# Mutating a minibinder against SixA

The target is the phosphohistidine phosphatase SixA from Chromatiales.

Target sequence: MDLLIIRHAAAENREEFARLGRPDSERPLTRRGIDRMQMAARGLTTMALPIERLVSSPAVRAMQTAEIVAPALECREIESEGVFAPETPVNLAVEWLRKQPRVEGMAVVGHEPHIGQLAETLIAGRPGGNMPMKKGGMMLVRFDNAIGYGSGKLVWALPPAVLRALAD

Starting binder sequence: SKELLKLLDEAVDIAEKIQKQNPDANVAVGYKDDDFWIVITVKKPSKELLEKVIESIKEFEGKIDKVRYAIIDKKGNIKYETEKKK

Modelled complex:
Amino acid sequence: MDLLIIRHAAAENREEFARLGRPDSERPLTRRGIDRMQMAARGLTTMALPIERLVSSPAVRAMQTAEIVAPALECREIESEGVFAPETPVNLAVEWLRKQPRVEGMAVVGHEPHIGQLAETLIAGRPGGNMPMKKGGMMLVRFDNAIGYGSGKLVWALPPAVLRALAD
Amino acid sequence: SKELLKLLDEAVDIAEKIQKQNPDANVAVGYKDDDFWIVITVKKPSKELLEKVIESIKEFEGKIDKVRYAIIDKKGNIKYETEKKK
Repeated sequence: MDLLIIRHAAAENREEFARLGRPDSERPLTRRGIDRMQMAARGLTTMALPIERLVSSPAVRAMQTAEIVAPALECREIESEGVFAPETPVNLAVEWLRKQPRVEGMAVVGHEPHIGQLAETLIAGRPGGNMPMKKGGMMLVRFDNAIGYGSGKLVWALPPAVLRALAD
Repeated sequence: SKELLKLLDEAVDIAEKIQKQNPDANVAVGYKDDDFWIVITVKKPSKELLEKVIESIKEFEGKIDKVRYAIIDKKGNIKYETEKKK
């Protein structure tokens, strides 16, 4: 099984959005974040990854990112799962993944530092702070066996600039 | 671009071959400074293990421009790295 890990695209400034009195979970992508992520999604299309499920953090910025990449992954539905929300314990995301039916590929949209810690936990068994992701960046993790702690192998990690370059 | 995609596919293919030769390592493709990198992470680096992994790299080293190779430990310390081509 392949797991595509996606960091949400560039979002509005946290402090400026907080002044509006709205929850941080509603903080949206910037126009530039949308435009750059659309280009990255066009690059992602060229890779023809066999993704069957697209799951996102419920935060607006993550759902917006999922909506942008969904056509590139040929996913019509976006599932929302709180285990990928920011500040959620990483082990809850690992346990949720372990319970999922086997599919050829799944994509998840999340947040730093959570998704970097998640990736490292799947590959190395615990977080160590060595796998940070840029906004709009992606990692592909492969599981030859059951999903769990230290059972994944990193196949590639690509920054958003490379993903955009694939489109042109 | 089609050229960049072909280069990525070639790098992934090489990484998979090196991964099969070194089942206890993790072999992944990354991108830095205009090059694709095939990065081999070893859990317990020893002289013997590093020499085995380097031998796997030498089968492919220099055959594809813009594809470079590195061996790192779990902390990210570089144990081996190919030279940048001009």

All structures and binding changes here are computational predictions, not measurements.

## Mutant 1

What happens on changing the binder's leucine 4 to methionine, glutamine 19 to aspartate and tyrosine 31 to methionine?

Predicted binding is far weaker, so the starting design remains the running best. There, Leu4 on the first helix rests against target Ala165 and Leu166, Gln19 meets target Lys153, and Tyr31 on the first strand covers target Val162. The mutant has no reliable placement. Flexible methionines may fit these nonpolar surfaces less well, though no single mutation can be blamed.

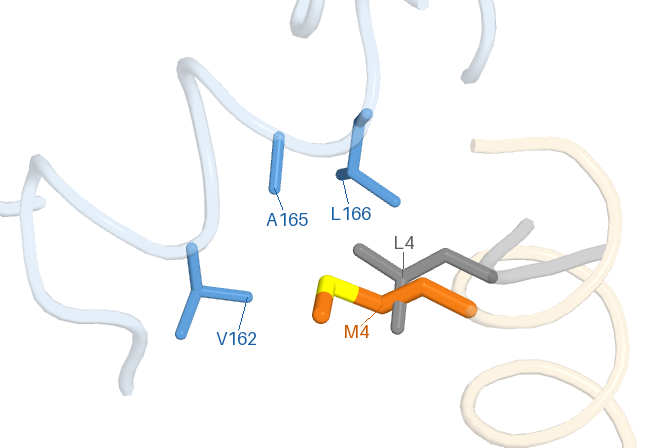
Leucine 4 to methionine, with the old side chain gray, the new one orange, and target Val162, Ala165 and Leu166 blue. In every panel, a dashed line is a polar contact in that particular model; only those that persist from model to model count as bonds in the text.

## Mutant 2

What follows from leucine 8 to lysine, glutamine 19 to glycine and asparagine 26 to glutamine?

The mutant is predicted to bind far worse, and its position is uncertain. In the running best, Leu8 touches target Leu158, while Asn26 on the first strand hydrogen-bonds to the backbone of target Leu154. Plausibly, lysine puts charge on a greasy patch, glycine loosens the first helix, or the longer glutamine overshoots that bond.

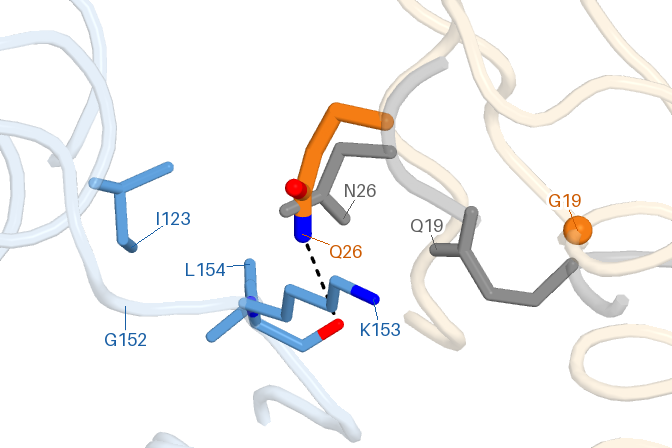
Asparagine 26 to glutamine and glutamine 19 to glycine, near target Lys153 and Leu154.

## Mutant 3

How does the binder fare with serine 1 to arginine, leucine 8 to methionine and asparagine 26 to tryptophan?

It is predicted to bind far more weakly, and no dependable complex emerges. The terminal Ser1 bonds to target Ala165 and Leu166 through its backbone, which arginine could in principle preserve. Likelier costs are the altered fit against target Leu158 and the replacement of Asn26's small amide with a bulky ring.

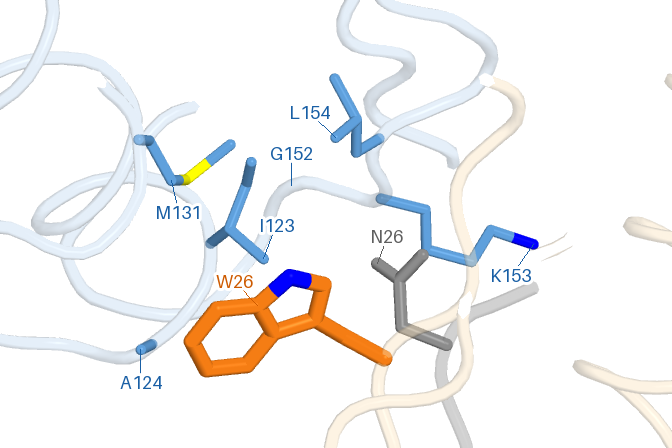
Asparagine 26 to tryptophan, with target Ile123, Met131, Lys153 and Leu154.

## Mutant 4

What if the first strand takes asparagine 26 to glutamine, valine 29 to tryptophan and tyrosine 31 to methionine?

Far weaker binding is predicted, with no trustworthy arrangement of the chains. The binder's Val29 normally pairs its backbone with target Val155 and Ala157, as in a β-sheet, and leans on target Trp156. A much larger side chain might disrupt that pairing, although the other mutations could matter as much.

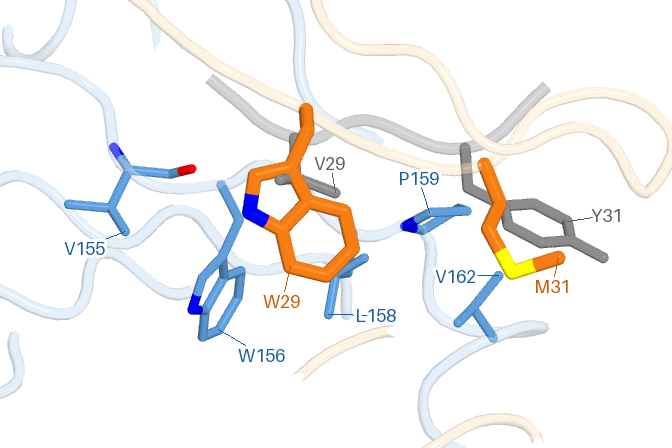
Valine 29 to tryptophan and tyrosine 31 to methionine, overlaid on the earlier pose beside target Val155, Trp156 and Val162.

## Mutant 5

What is the effect of glutamate 59 to lysine, glutamate 81 to lysine and lysine 85 to asparagine?

This mutant is predicted to bind far worse. The positions lie in the second helix, fourth strand and tail, and none holds a lasting contact with the target before or after. The binder becomes more positive, but the contacts do not explain the result.

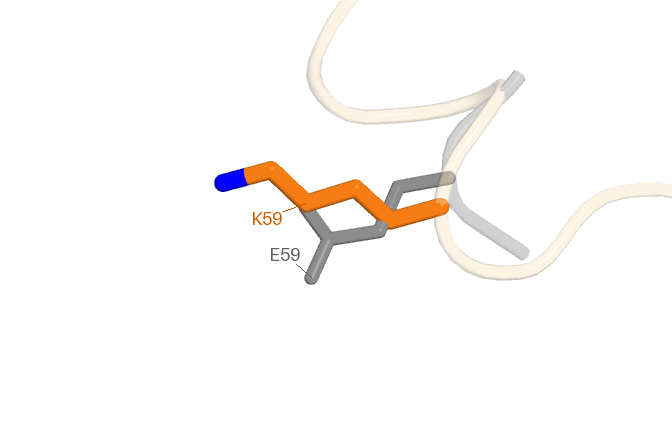
Glutamate 59 to lysine, with no target residue near enough to draw.

## Mutant 6

How do valine 29 to serine and phenylalanine 36 to methionine affect the design?

They make predicted binding far weaker and leave the docking unresolved. Before mutation, Val29 lies against target Trp156, and Phe36 on the second strand lies against target Val162. Serine offers less nonpolar surface and favors strands less than valine, while methionine lacks a rigid ring; either could contribute.

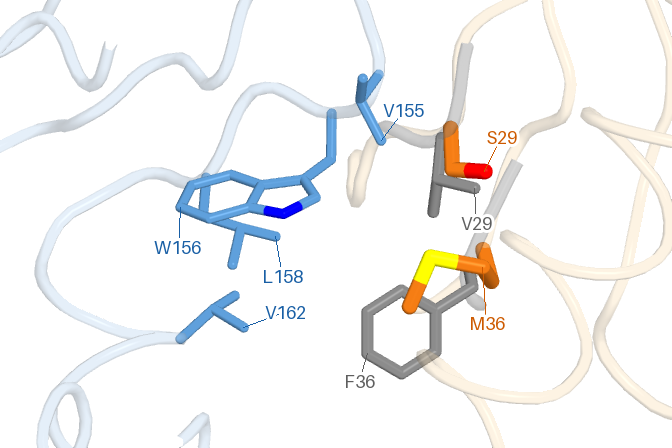
Valine 29 to serine and phenylalanine 36 to methionine, with target Trp156, Leu158 and Val162.

## Mutant 7

What about valine 29 to isoleucine with phenylalanine 36 to tyrosine?

Predicted binding is again far weaker. Only a methylene and a hydroxyl are added to the residues facing target Trp156 and Val162, yet the binder can no longer be placed with confidence. This suggests a close fit at one or both positions.

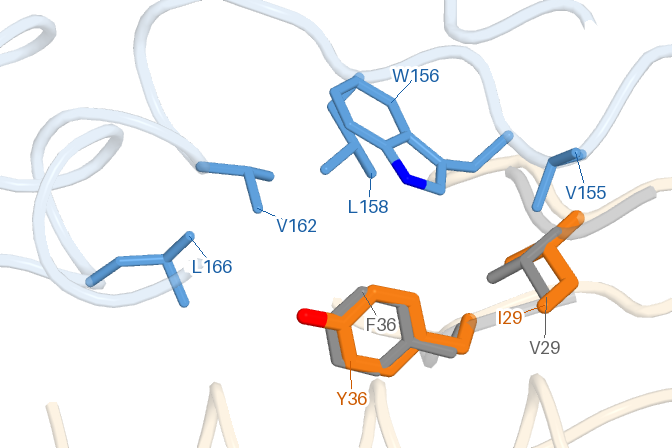
Valine 29 to isoleucine and phenylalanine 36 to tyrosine, with target Trp156, Val162 and Leu166.

## Mutant 8

What comes of asparagine 26 to tryptophan and alanine 28 to leucine?

The pair gives far worse predicted binding and no credible bound structure. Both original residues sit on the first strand against target Leu154. Enlarging them may hold that strand away from its partner, and the Asn26 amide is lost too.

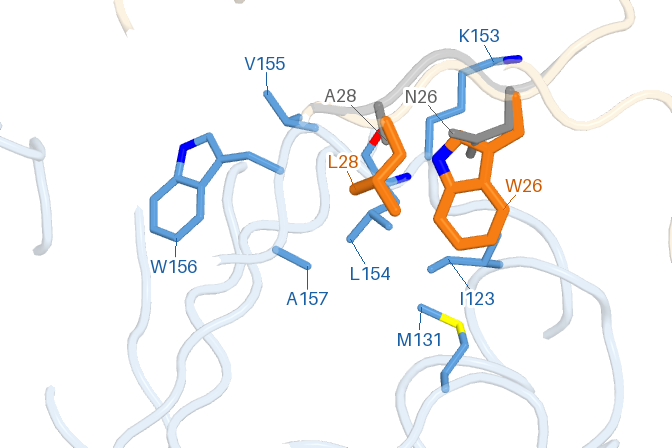
Asparagine 26 to tryptophan and alanine 28 to leucine, superimposed on the earlier pose near target Ile123, Met131 and Leu154.

## Mutant 9

How does the design respond to leucine 5 to phenylalanine and phenylalanine 36 to threonine?

It is predicted to bind far more weakly, in no well-defined orientation. Leu5 on the first helix originally meets target Thr46 and Leu166, where a ring may be too bulky. Threonine may also be too short and polar to replace Phe36 against target Val162.

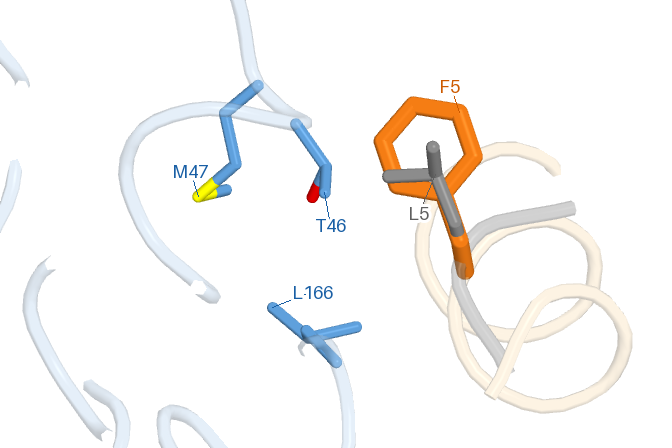
Leucine 5 to phenylalanine, beside target Thr46, Met47 and Leu166.

## Mutant 10

What do proline 23 to histidine and lysine 75 to leucine do?

Predicted binding is essentially unchanged, and neither mutation is kept. Both lie in loops. His23 retains Pro23's hydrogen bond to target Lys153, probably because it uses the binder's backbone. Neither Lys75 nor Leu75 engages the target consistently.

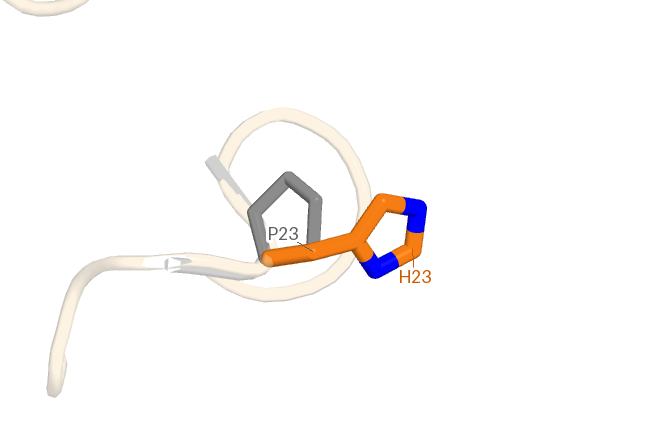
Proline 23 to histidine, with no target residue within drawing range.

## Mutant 11

What results from leucine 4 to phenylalanine, valine 12 to alanine and asparagine 26 to aspartate?

The mutant is predicted to bind far worse, and it docks differently. Phe4 lands on target Ile123, Met131 and Leu154 instead of Ala165 and Leu166. On the same helix, Ala12 loses valine's faint contact with target Val155 and Trp156. Asp26 trades the hydrogen bond to target Leu154 for a salt bridge with target Lys134. These new contacts apparently cannot make up for the original arrangement.

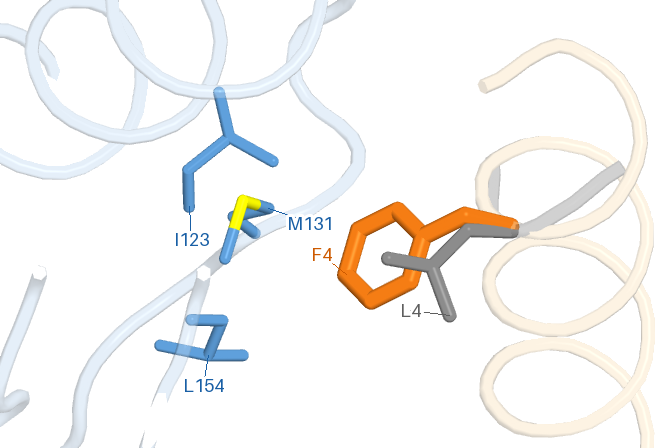
Leucine 4 to phenylalanine, with the old binder laid onto the new pose by target Ile123, Met131 and Leu154.

## Mutant 12

Where do leucine 5 to alanine, asparagine 26 to arginine and alanine 28 to serine lead?

They lead to far weaker predicted binding, with a geometry too uncertain to interpret. Alanine probably cannot reach target Thr46 and Leu166 as Leu5 does. Beside target Leu154, a long, charged arginine and a polar serine may fit less well than Asn26 and Ala28.

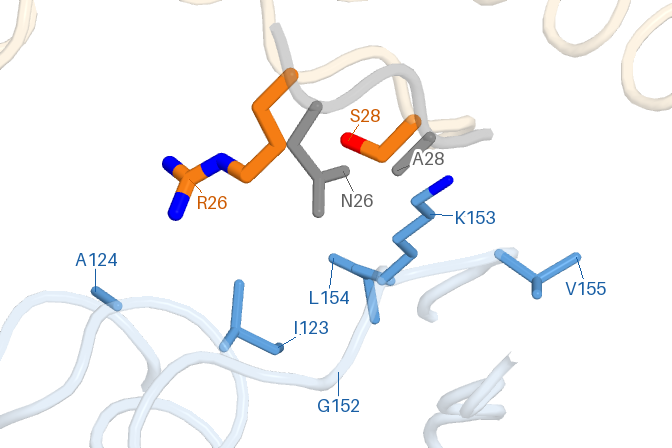
Asparagine 26 to arginine and alanine 28 to serine, near target Lys153, Leu154 and Val155.

## Mutant 13

What happens with tyrosine 31 to tryptophan and lysine 74 to tyrosine?

Predicted binding is stronger, and this mutant becomes the running best. Trp31 keeps the contact with target Val162, and its larger ring also reaches target Pro159. In a binder loop, Lys74 sits near the similarly positive target Arg126. Tyr74 removes that likely repulsion, rests on target Ala124 and forms a backbone hydrogen bond to target Asn130. Either mutation, or both, could account for the gain.

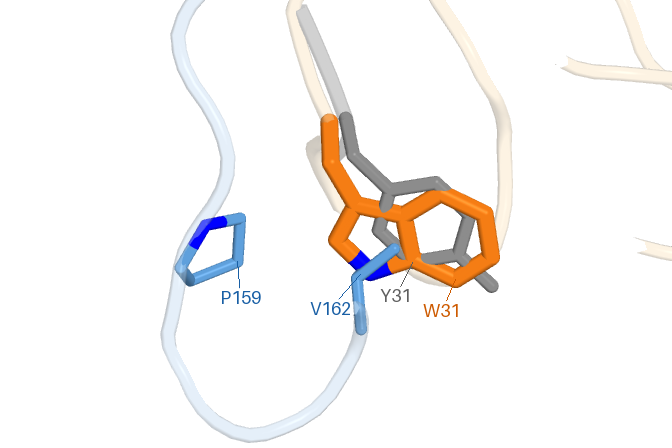
Tyrosine 31 to tryptophan, with target Pro159 and Val162.

## Mutant 14

How does this running best respond to serine 1 to isoleucine, leucine 5 to asparagine and glutamate 16 to glutamine?

It is predicted to bind more weakly, so the mutations are dropped. Ile1 loses the backbone hydrogen bonds that Ser1 makes here with target Ala165, Leu166 and Asp168. Polar Asn5 only grazes target Thr46 and Leu166. Farther along the first helix, neutral Gln16 gives up the salt bridge to target Arg142. Each loss may contribute.

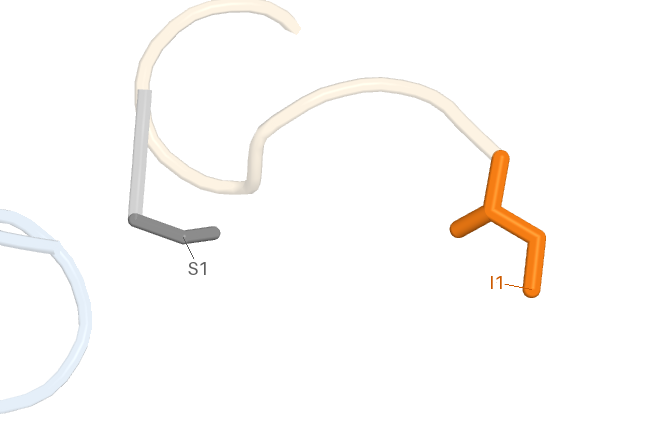
Serine 1 to isoleucine, with the old binder overlaid on the new pose and no target residue close enough to show.

## Mutant 15

What follows from valine 27 to glycine, threonine 41 to tyrosine and lysine 75 to aspartate?

The mutant is predicted to bind more tightly and becomes the running best. From the second strand, Tyr41 reaches target Met131 and Leu154, where Thr41 has no lasting contact. Asp75 forms a salt bridge with target Arg126, whereas Lys75 only brushes target Asn130. Gly27 on the first strand, like valine, scarcely meets target Leu154 and Val155.

Elsewhere, Tyr74 gains contact with target Ile123 and Met131, while Pro23 and Ala25 lose their backbone bonds to target Lys153. The added packing and charge pairing seem to outweigh that loss, though no mutation is isolated.

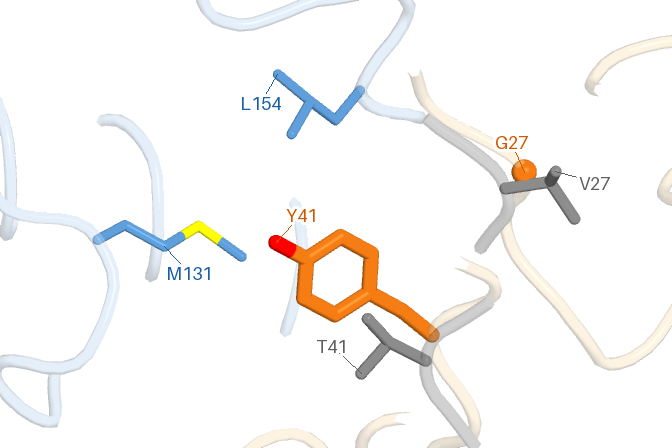
Valine 27 to glycine and threonine 41 to tyrosine, with target Met131 and Leu154.

## What SixA wants from a binder

Mutant 15 is the best overall and is predicted to bind far better than the start. It carries Gly27, Trp31, Tyr41, Tyr74 and Asp75.

Final binder sequence: SKELLKLLDEAVDIAEKIQKQNPDANGAVGWKDDDFWIVIYVKKPSKELLEKVIESIKEFEGKIDKVRYAIIDYDGNIKYETEKKK

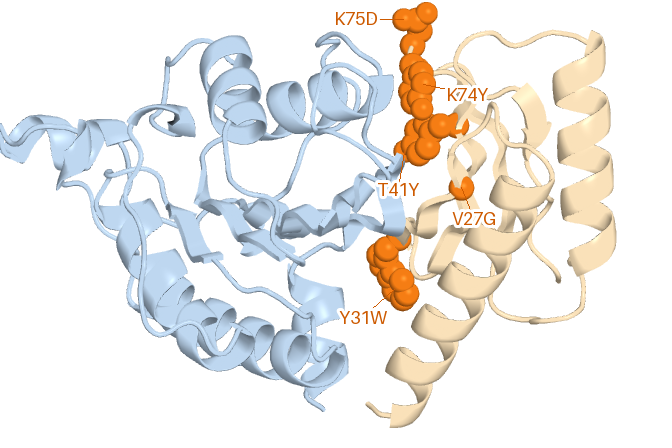
The final complex, with the target pale blue, the binder pale orange and the changed side chains as orange spheres.

The predictions favor a binder strand paired with target Val155 and Ala157, bearing compact Asn26, Ala28 and Val29. They also favor leucines at binder positions 4, 5 and 8 against the surface around target Leu158 and Leu166, flanked by Ser1's backbone bonds and an acidic Glu16 opposite target Arg142.

Around this core, the favored design uses aromatic rings: Trp31 and Phe36 at target Val162, and Tyr41 and Tyr74 at target Met131. Near target Arg126 it offers a negative charge, Asp75, and drops a lysine.

The predictions argue against bulk at binder positions 26 and 28, polar replacements for the interface leucines, and even modest changes to Val29 and Phe36 together. Because every mutant combines mutations, these cautions apply more firmly to the combinations than to any single position.